# Varying a minibinder against a Streptomyces HEAT repeat protein

The target is a HEAT repeat domain-containing protein from Streptomyces: MDRPDVVLAAFERGEPRVGEAVIGLALNHDDPAAVLPMVARALESADREIRRQGVIALAHVARLHRTVDRRCLELLRRCPRGNEADDDLWSFVPHRELPPWLWRHHLRERLVDRLRRPFD

The starting design is an 86-residue minibinder: MEKELEEIARLPLKYDFDPEIFRKTLEILIKAYREDKSGEEVAEELREYFKSLGKGESPFYPAFANYAGKEYEKVKRRLRRRERRR

Predicted structure:
Amino acid sequence: MDRPDVVLAAFERGEPRVGEAVIGLALNHDDPAAVLPMVARALESADREIRRQGVIALAHVARLHRTVDRRCLELLRRCPRGNEADDDLWSFVPHRELPPWLWRHHLRERLVDRLRRPFD
Amino acid sequence: MEKELEEIARLPLKYDFDPEIFRKTLEILIKAYREDKSGEEVAEELREYFKSLGKGESPFYPAFANYAGKEYEKVKRRLRRRERRR
């Protein structure tokens, strides 16, 4: 899938596989500005699996395009920490563009890893 | 080589856990690398494989095939460059 208008229509029809379409769009569409609104729709879904697929799609946008938008970050904040998007945003998006709650998560993980190394 | 190609093949597991798709995708990638196939040849083989599973009309698997072919080409170039430097 590489067409944002088809993904939007699938959301409007309530298609059960729309989360798969969002992942496919994130993998193949060249313009993150067209992809990110569809990722946001997945992240705000009432369906847990579609939300999970939105997290995966956001991770791909971060990795492939090195960007994110405010709406997706607001929605991601509501998800459990340590997901694929948390990791890829940190790895690929300029840190100055990332919110304080994501900074706190990754700095906390660095501290935990440093304390664990003496015991490993 | 196998580790880098494995990362490509592992991608579908993130949303649809199917160990056979992972295994076969990795097999196609490794064989393609050994035979010096192009990324386009990889994408075509993967599309045919997914079609044989009834997944040719999936919103995801055809897109993954295209993506995997592109990533395979990048990985192949990186690995060939590394081999020349030894």

The site on the target is mostly helical. It includes nonpolar Ile23, Gly24, Leu27 and Leu64, polar Asn28 and His60, basic Arg17, Arg52 and Arg63, and acidic Glu20, Glu84 and Asp88. The binder faces it with helix 1, helix 4 and the loop before helix 4.

All structures and binding effects described here are computed, and none has been measured. Each variant is compared with its parent, the best design so far.

## 1. Tyr15Thr

What happens when threonine replaces this tyrosine in the binder's helix 1?

Result: Predicted affinity falls sharply. Tyr15 lies against target Glu20 and Ile23 and makes a backbone hydrogen bond with target Arg52, whereas the variant cannot be placed reliably. Threonine is probably too short to cover the same surface.

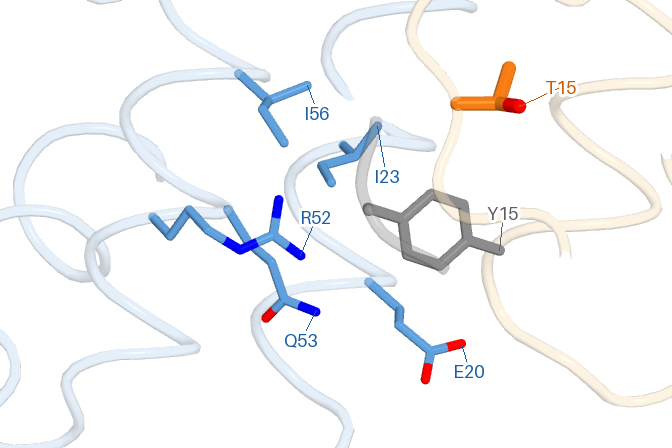
Tyr15Thr near target Glu20, Ile23 and Arg52, with the old side chain gray, the new one orange and target residues blue. In every panel, a dashed line is a polar contact in that particular model; a bond that most other predictions lack is treated as absent in the text.

## 2. Phe60Pro

How does proline fare at this position in binder helix 4?

Result: The modelled interface deteriorates. Phe60 covers target Ile23 and Leu27, and without it the binding arrangement is uncertain. Proline removes the aromatic ring and constrains the backbone, and either change could be responsible.

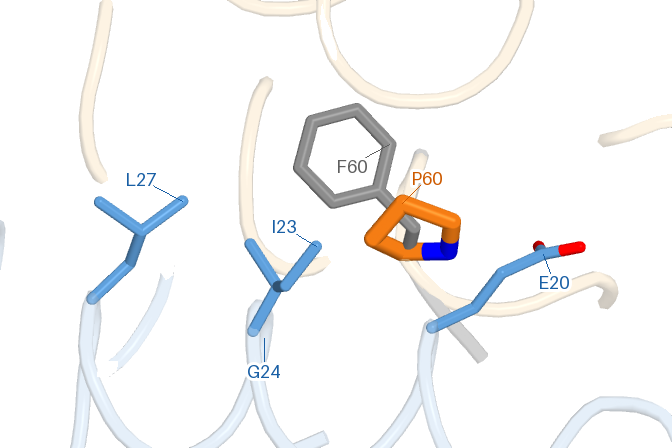
Phe60Pro beside target Ile23 and Leu27.

## 3. Lys14Met

What follows from exchanging a helix 1 lysine for methionine?

Result: Predicted affinity rises, and this variant becomes the parent. Lys14 only grazes target Arg52 and Ile56, while Met14 rests against target His60 and Glu84. Closer packing may explain the gain, as may removing a positive charge near an arginine.

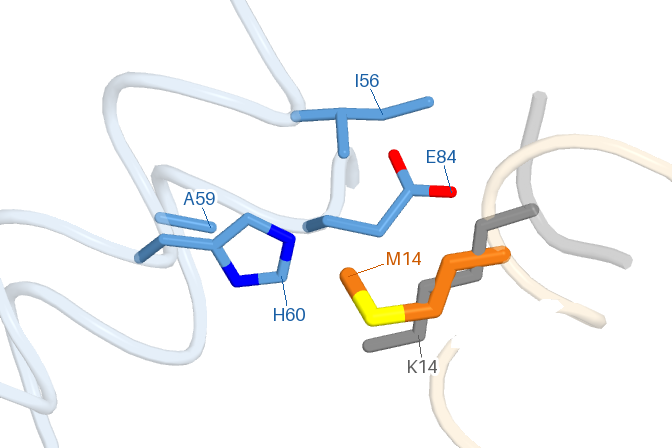
Lys14Met with target Ile56, His60 and Glu84.

## 4. Ala63Gln

How does a longer, polar side chain affect this part of helix 4?

Result: It is expected to reduce affinity greatly. Binder Ala63 sits against target Gly24 and makes a backbone hydrogen bond with target Asn28; the variant yields no dependable complex. Glycine lets a neighbouring helix approach closely, which probably leaves little room for glutamine.

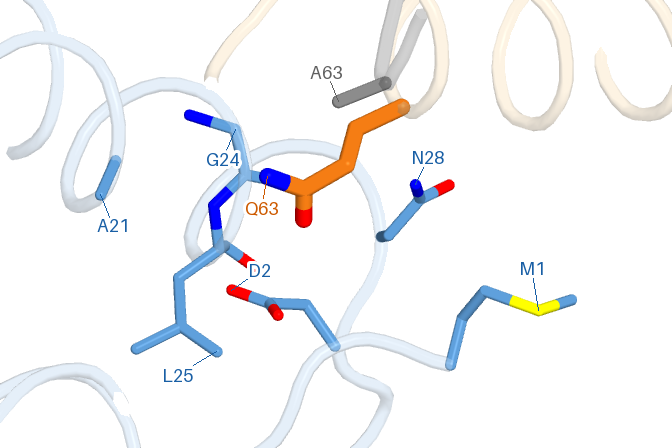
Ala63Gln near target Gly24 and Asn28.

## 5. Pro59Lys

What does lysine do in place of the binder's loop proline?

Result: The modelled interface deteriorates badly. Pro59 touches target Arg17, Glu20 and Ala21, but the lysine variant has no well-defined placement. Although lysine could in principle pair with the glutamate, proline's compact, rigid ring may matter more.

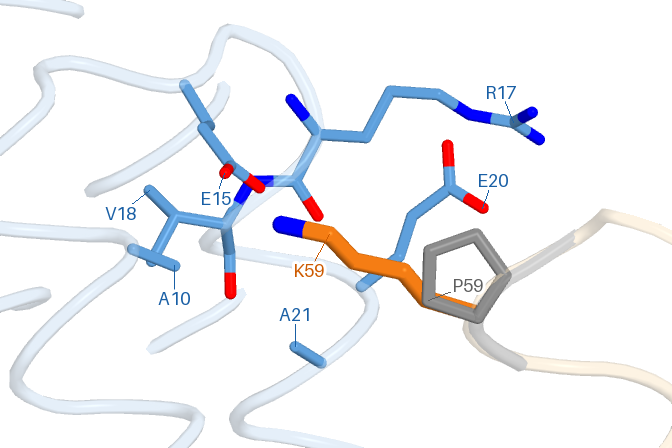
Pro59Lys with target Arg17, Glu20 and Ala21.

## 6. Tyr67Met

How does methionine compare with this helix 4 tyrosine?

Result: Predicted affinity falls steeply. Tyr67 contacts target Leu27 and Leu64 and hydrogen-bonds to target Arg63, while methionine's contacts cannot be assigned with confidence. Methionine is hydrophobic but lacks the ring and hydroxyl, suggesting that hydrophobicity alone is insufficient.

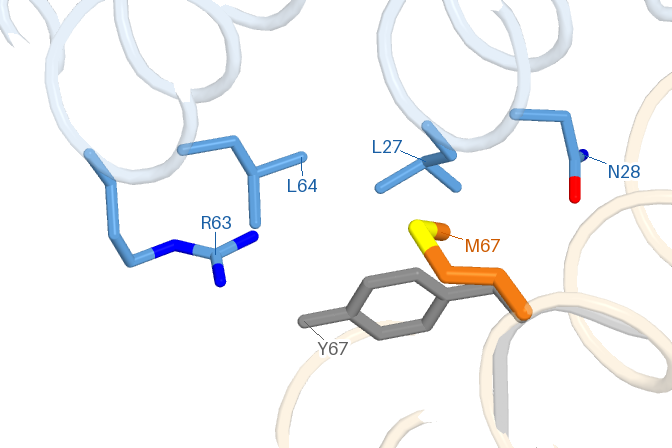
Tyr67Met among target Leu27, Arg63 and Leu64.

## 7. Ser58Asn

What comes of swapping one polar loop residue for another?

Result: The swap is expected to reduce affinity substantially. Binder Ser58 hydrogen-bonds to target Glu20, and no convincing complex emerges with asparagine. Its amide can also donate a hydrogen bond, but perhaps at an unsuitable distance or angle.

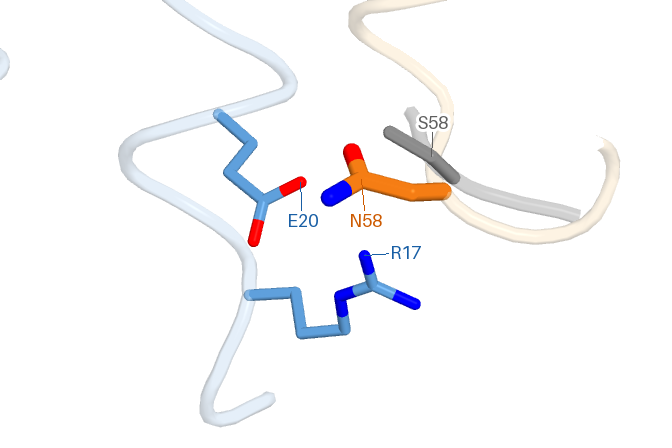
Ser58Asn beside target Arg17 and Glu20.

## 8. Pro59Ser

How does a small polar residue fare at binder position 59?

Result: There is a large fall in predicted affinity. Proline's fit against target Arg17, Glu20 and Ala21 gives way to an uncertain arrangement. Since serine and lysine both fare poorly, loss of the ring is a likelier cause than bulk or charge.

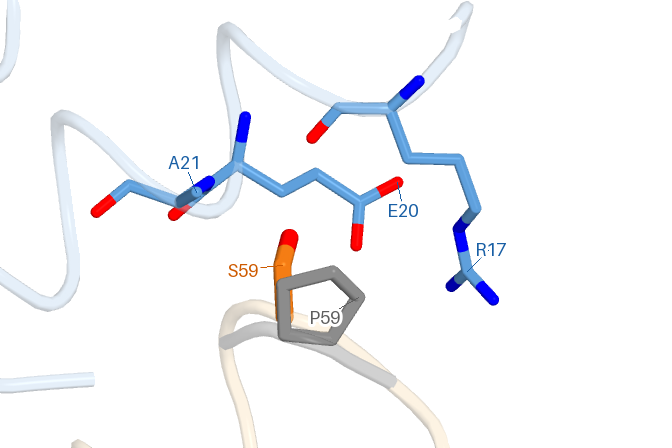
Pro59Ser near target Arg17, Glu20 and Ala21.

## 9. Leu11Arg

What happens when arginine replaces a helix 1 leucine?

Result: Predicted affinity rises sharply, and Arg11 joins Met14 in the parent. Leu11 touches target Leu27 and His60, whereas Arg11 lies along target Arg63 despite their like charges. Binder Tyr67 also gains a backbone hydrogen bond with target Asn28. That bond may help, but these contacts do not fully explain so large a gain.

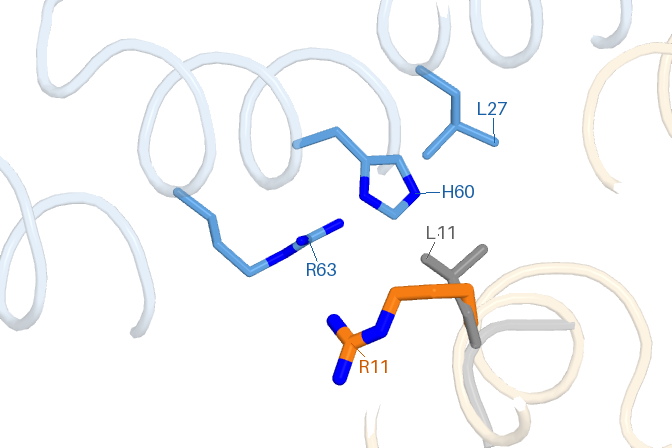
Leu11Arg with target Leu27, His60 and Arg63.

## 10. Ala63Gly

What is the effect of removing the side chain at binder position 63?

Result: The modelled interface deteriorates severely, leaving the binder's position in doubt. Glycine lacks the methyl group that meets target Gly24, and its flexibility may also destabilize helix 4.

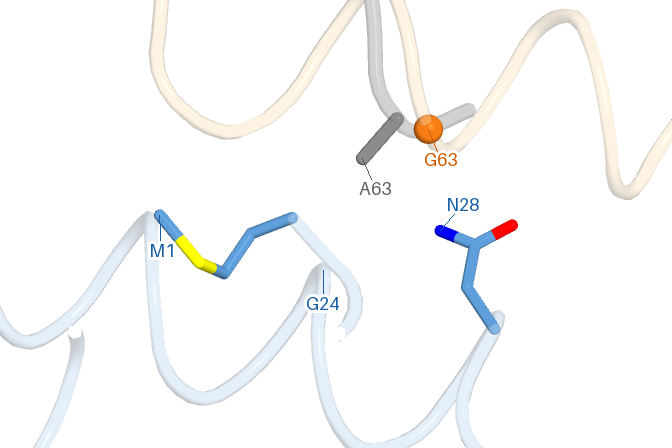
Ala63Gly beside target Met1, Gly24 and Asn28.

## 11. Ala63Leu

How does a larger nonpolar residue fare at the same position?

Result: Leucine is expected to reduce affinity markedly. Alanine fits against target Gly24, but no reliable fit is found with leucine. Taken with glutamine, this suggests crowding regardless of polarity.

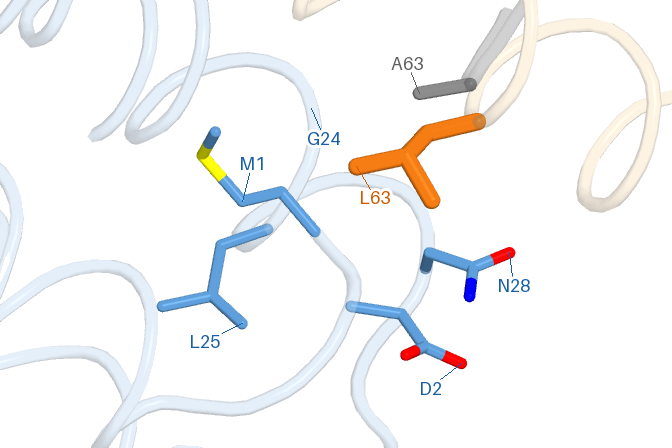
Ala63Leu near target Gly24, Leu25 and Asn28.

## 12. Phe64Trp

What does enlarging this aromatic residue in helix 4 do?

Result: Predicted affinity falls far below the parent's. Phe64 only brushes target Leu27, and Trp64 makes similarly faint contact with target Leu27 and Asn28. Binder Ser58 gains a hydrogen bond to target Arg17, but binder Tyr67 loses its backbone bond with target Asn28. The larger ring may shift how the helix sits.

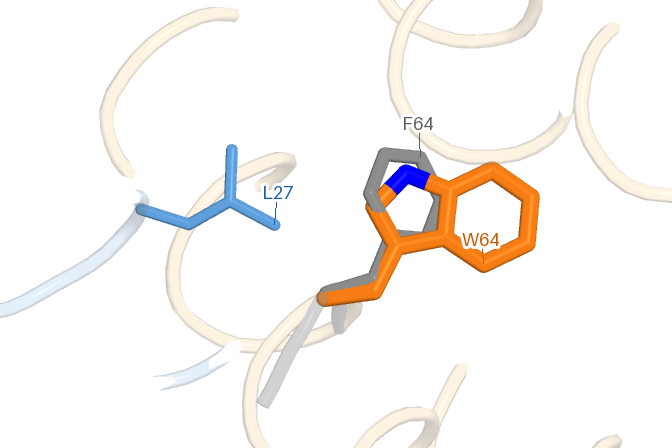
Phe64Trp beside target Leu27.

## 13. Tyr67Gln

How does glutamine perform at binder position 67?

Result: The modelled interface deteriorates greatly. Gln67 still reaches target Leu27 and Leu64 but loses the hydrogen bond to target Arg63 and the backbone bond with target Asn28. A new contact between binder Pro59 and target Met1 apparently cannot offset losing the ring and these bonds.

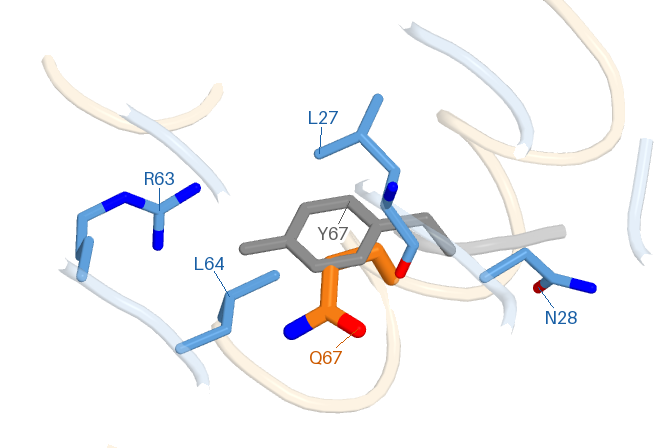
Tyr67Gln with target Leu27, Asn28, Arg63 and Leu64.

## 14. Pro59Arg

What follows from putting arginine in the binder's loop?

Result: Predicted affinity falls heavily. Proline nestles against target Arg17, Glu20 and Ala21, while the variant has no trustworthy docking arrangement. As with lysine and serine, the loop probably loses a shape that proline maintains.

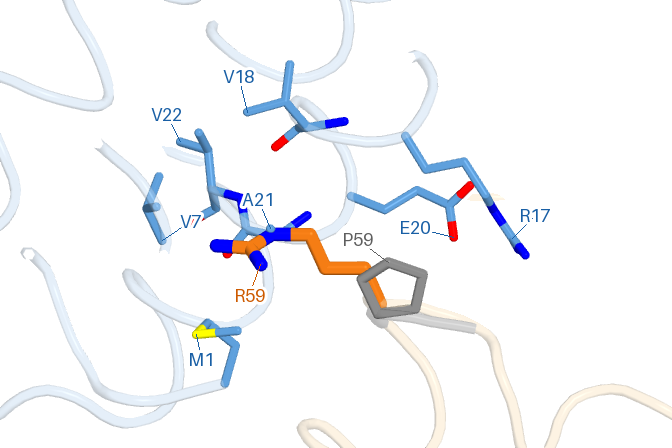
Pro59Arg among target Arg17, Glu20 and Ala21.

## 15. Ala63Tyr

What does an aromatic ring do at binder position 63?

Result: It is expected to reduce affinity strongly. Tyr63 trades contact with target Gly24 for target Met1, Asp2 and Asn28, keeping its backbone bond. However, binder Ser58 loses its hydrogen bond to target Glu20, and binder Asn66 and Tyr67 lose theirs to target Asn28. The ring plausibly wedges the surfaces apart.

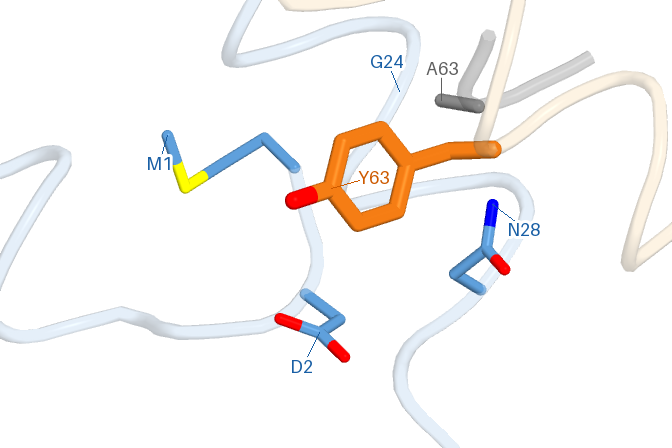
Ala63Tyr with target Met1, Asp2, Gly24 and Asn28.

## 16. Tyr67Glu

How does an acidic residue fare opposite target Arg63?

Result: The modelled interface deteriorates sharply, and the binder cannot be positioned with confidence. Glutamate might pair with the arginine, but like methionine and glutamine it seems unable to match tyrosine's combination of hydrogen bonding and coverage of target Leu27 and Leu64.

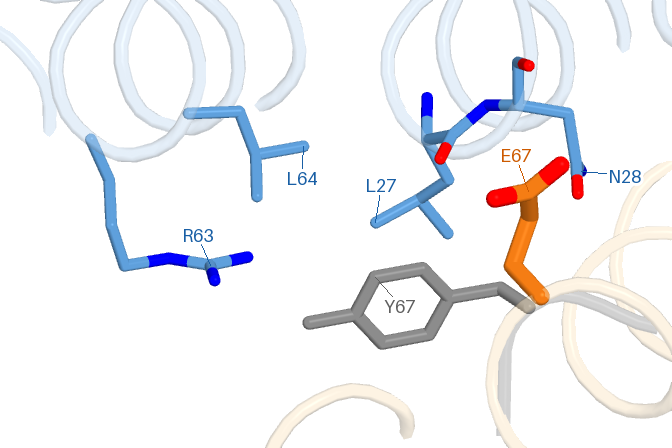
Tyr67Glu near target Leu27, Arg63 and Leu64.

## 17. Met14Arg

What happens when binder position 14 becomes arginine?

Result: The substitution is expected to enhance affinity and is carried forward. Arg14 keeps methionine's contact with target Glu84 and adds a salt bridge to target Asp88, probably reaching an acidic patch that the original lysine misses. Binder Arg11, Pro12 and Phe60 also gain contacts with target Phe92, His60 and Glu20, respectively.

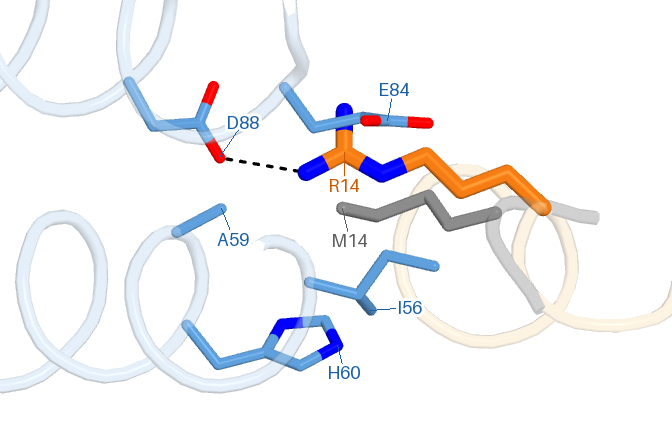
Met14Arg with target His60, Glu84 and Asp88.

## 18. Lys70Glu

What is the effect of reversing this charge in helix 4?

Result: Predicted affinity falls steeply. Binder Lys70 only skims target Asn28, yet the variant gives no credible complex. So faint a contact does not explain the loss, though longer-range electrostatics might contribute.

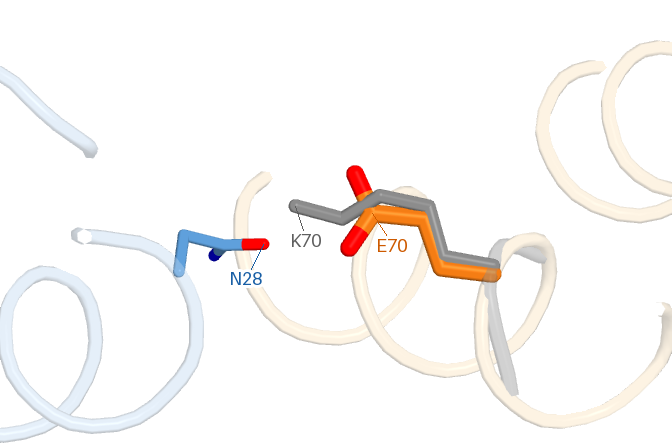
Lys70Glu beside target Asn28.

## 19. Lys70Ser

How does a small, neutral residue compare with the same lysine?

Result: The modelled interface deteriorates greatly, and placement is again uncertain. Added negative charge therefore cannot explain both outcomes. Lysine's positive charge or its support of the helix may matter more than its light touch on target Asn28.

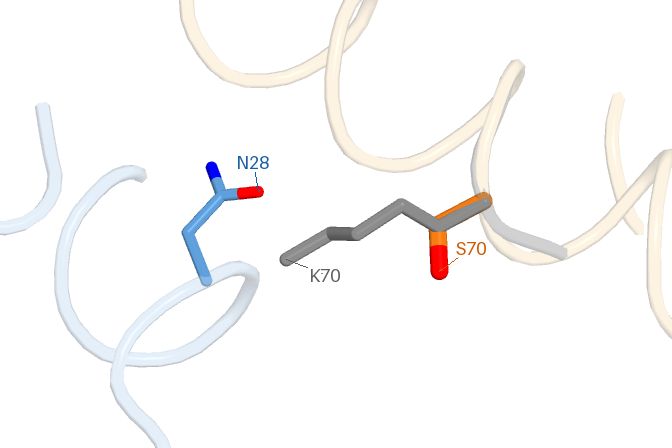
Lys70Ser beside target Asn28.

## What this target wants from a binder

The best design is variant 17, which carries Leu11Arg + Lys14Arg relative to the start and has far higher predicted affinity: MEKELEEIARRPLRYDFDPEIFRKTLEILIKAYREDKSGEEVAEELREYFKSLGKGESPFYPAFANYAGKEYEKVKRRLRRRERRR

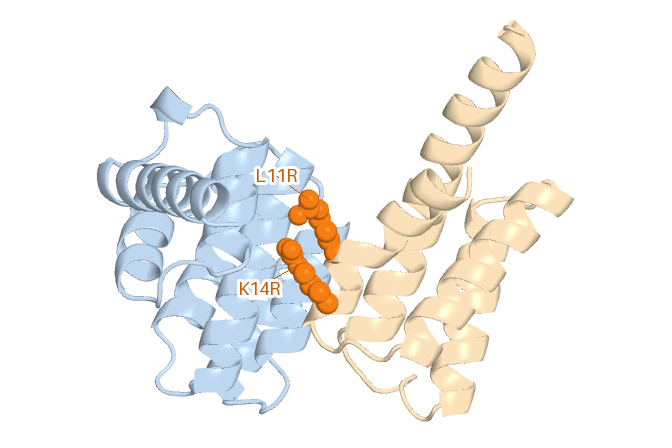
The final complex, with the target pale blue, the binder pale orange and side chains that differ from the start as orange spheres.

On binder helix 1, the predictions favor arginine at positions 11 and 14, both of which form salt bridges with target Asp88 in the final model. They also favor keeping the binder's aromatic residues: Tyr15 and Phe60 against target Glu20 and Ile23, and Tyr67 against target Leu27 and Leu64, with its hydrogen bond to target Arg63.

In the binder's loop, the preference is for Ser58 bonded to target Glu20, followed by rigid Pro59. Opposite target Gly24, binder position 63 does best with alanine, ahead of glycine and every larger residue tried. Binder Asn66 hydrogen-bonds to target Asn28, although no variant tests it directly. The predictions argue against replacing the loop proline, removing the contacting aromatic rings, enlarging binder Phe64 to tryptophan, or exchanging binder Lys70 for glutamate or serine.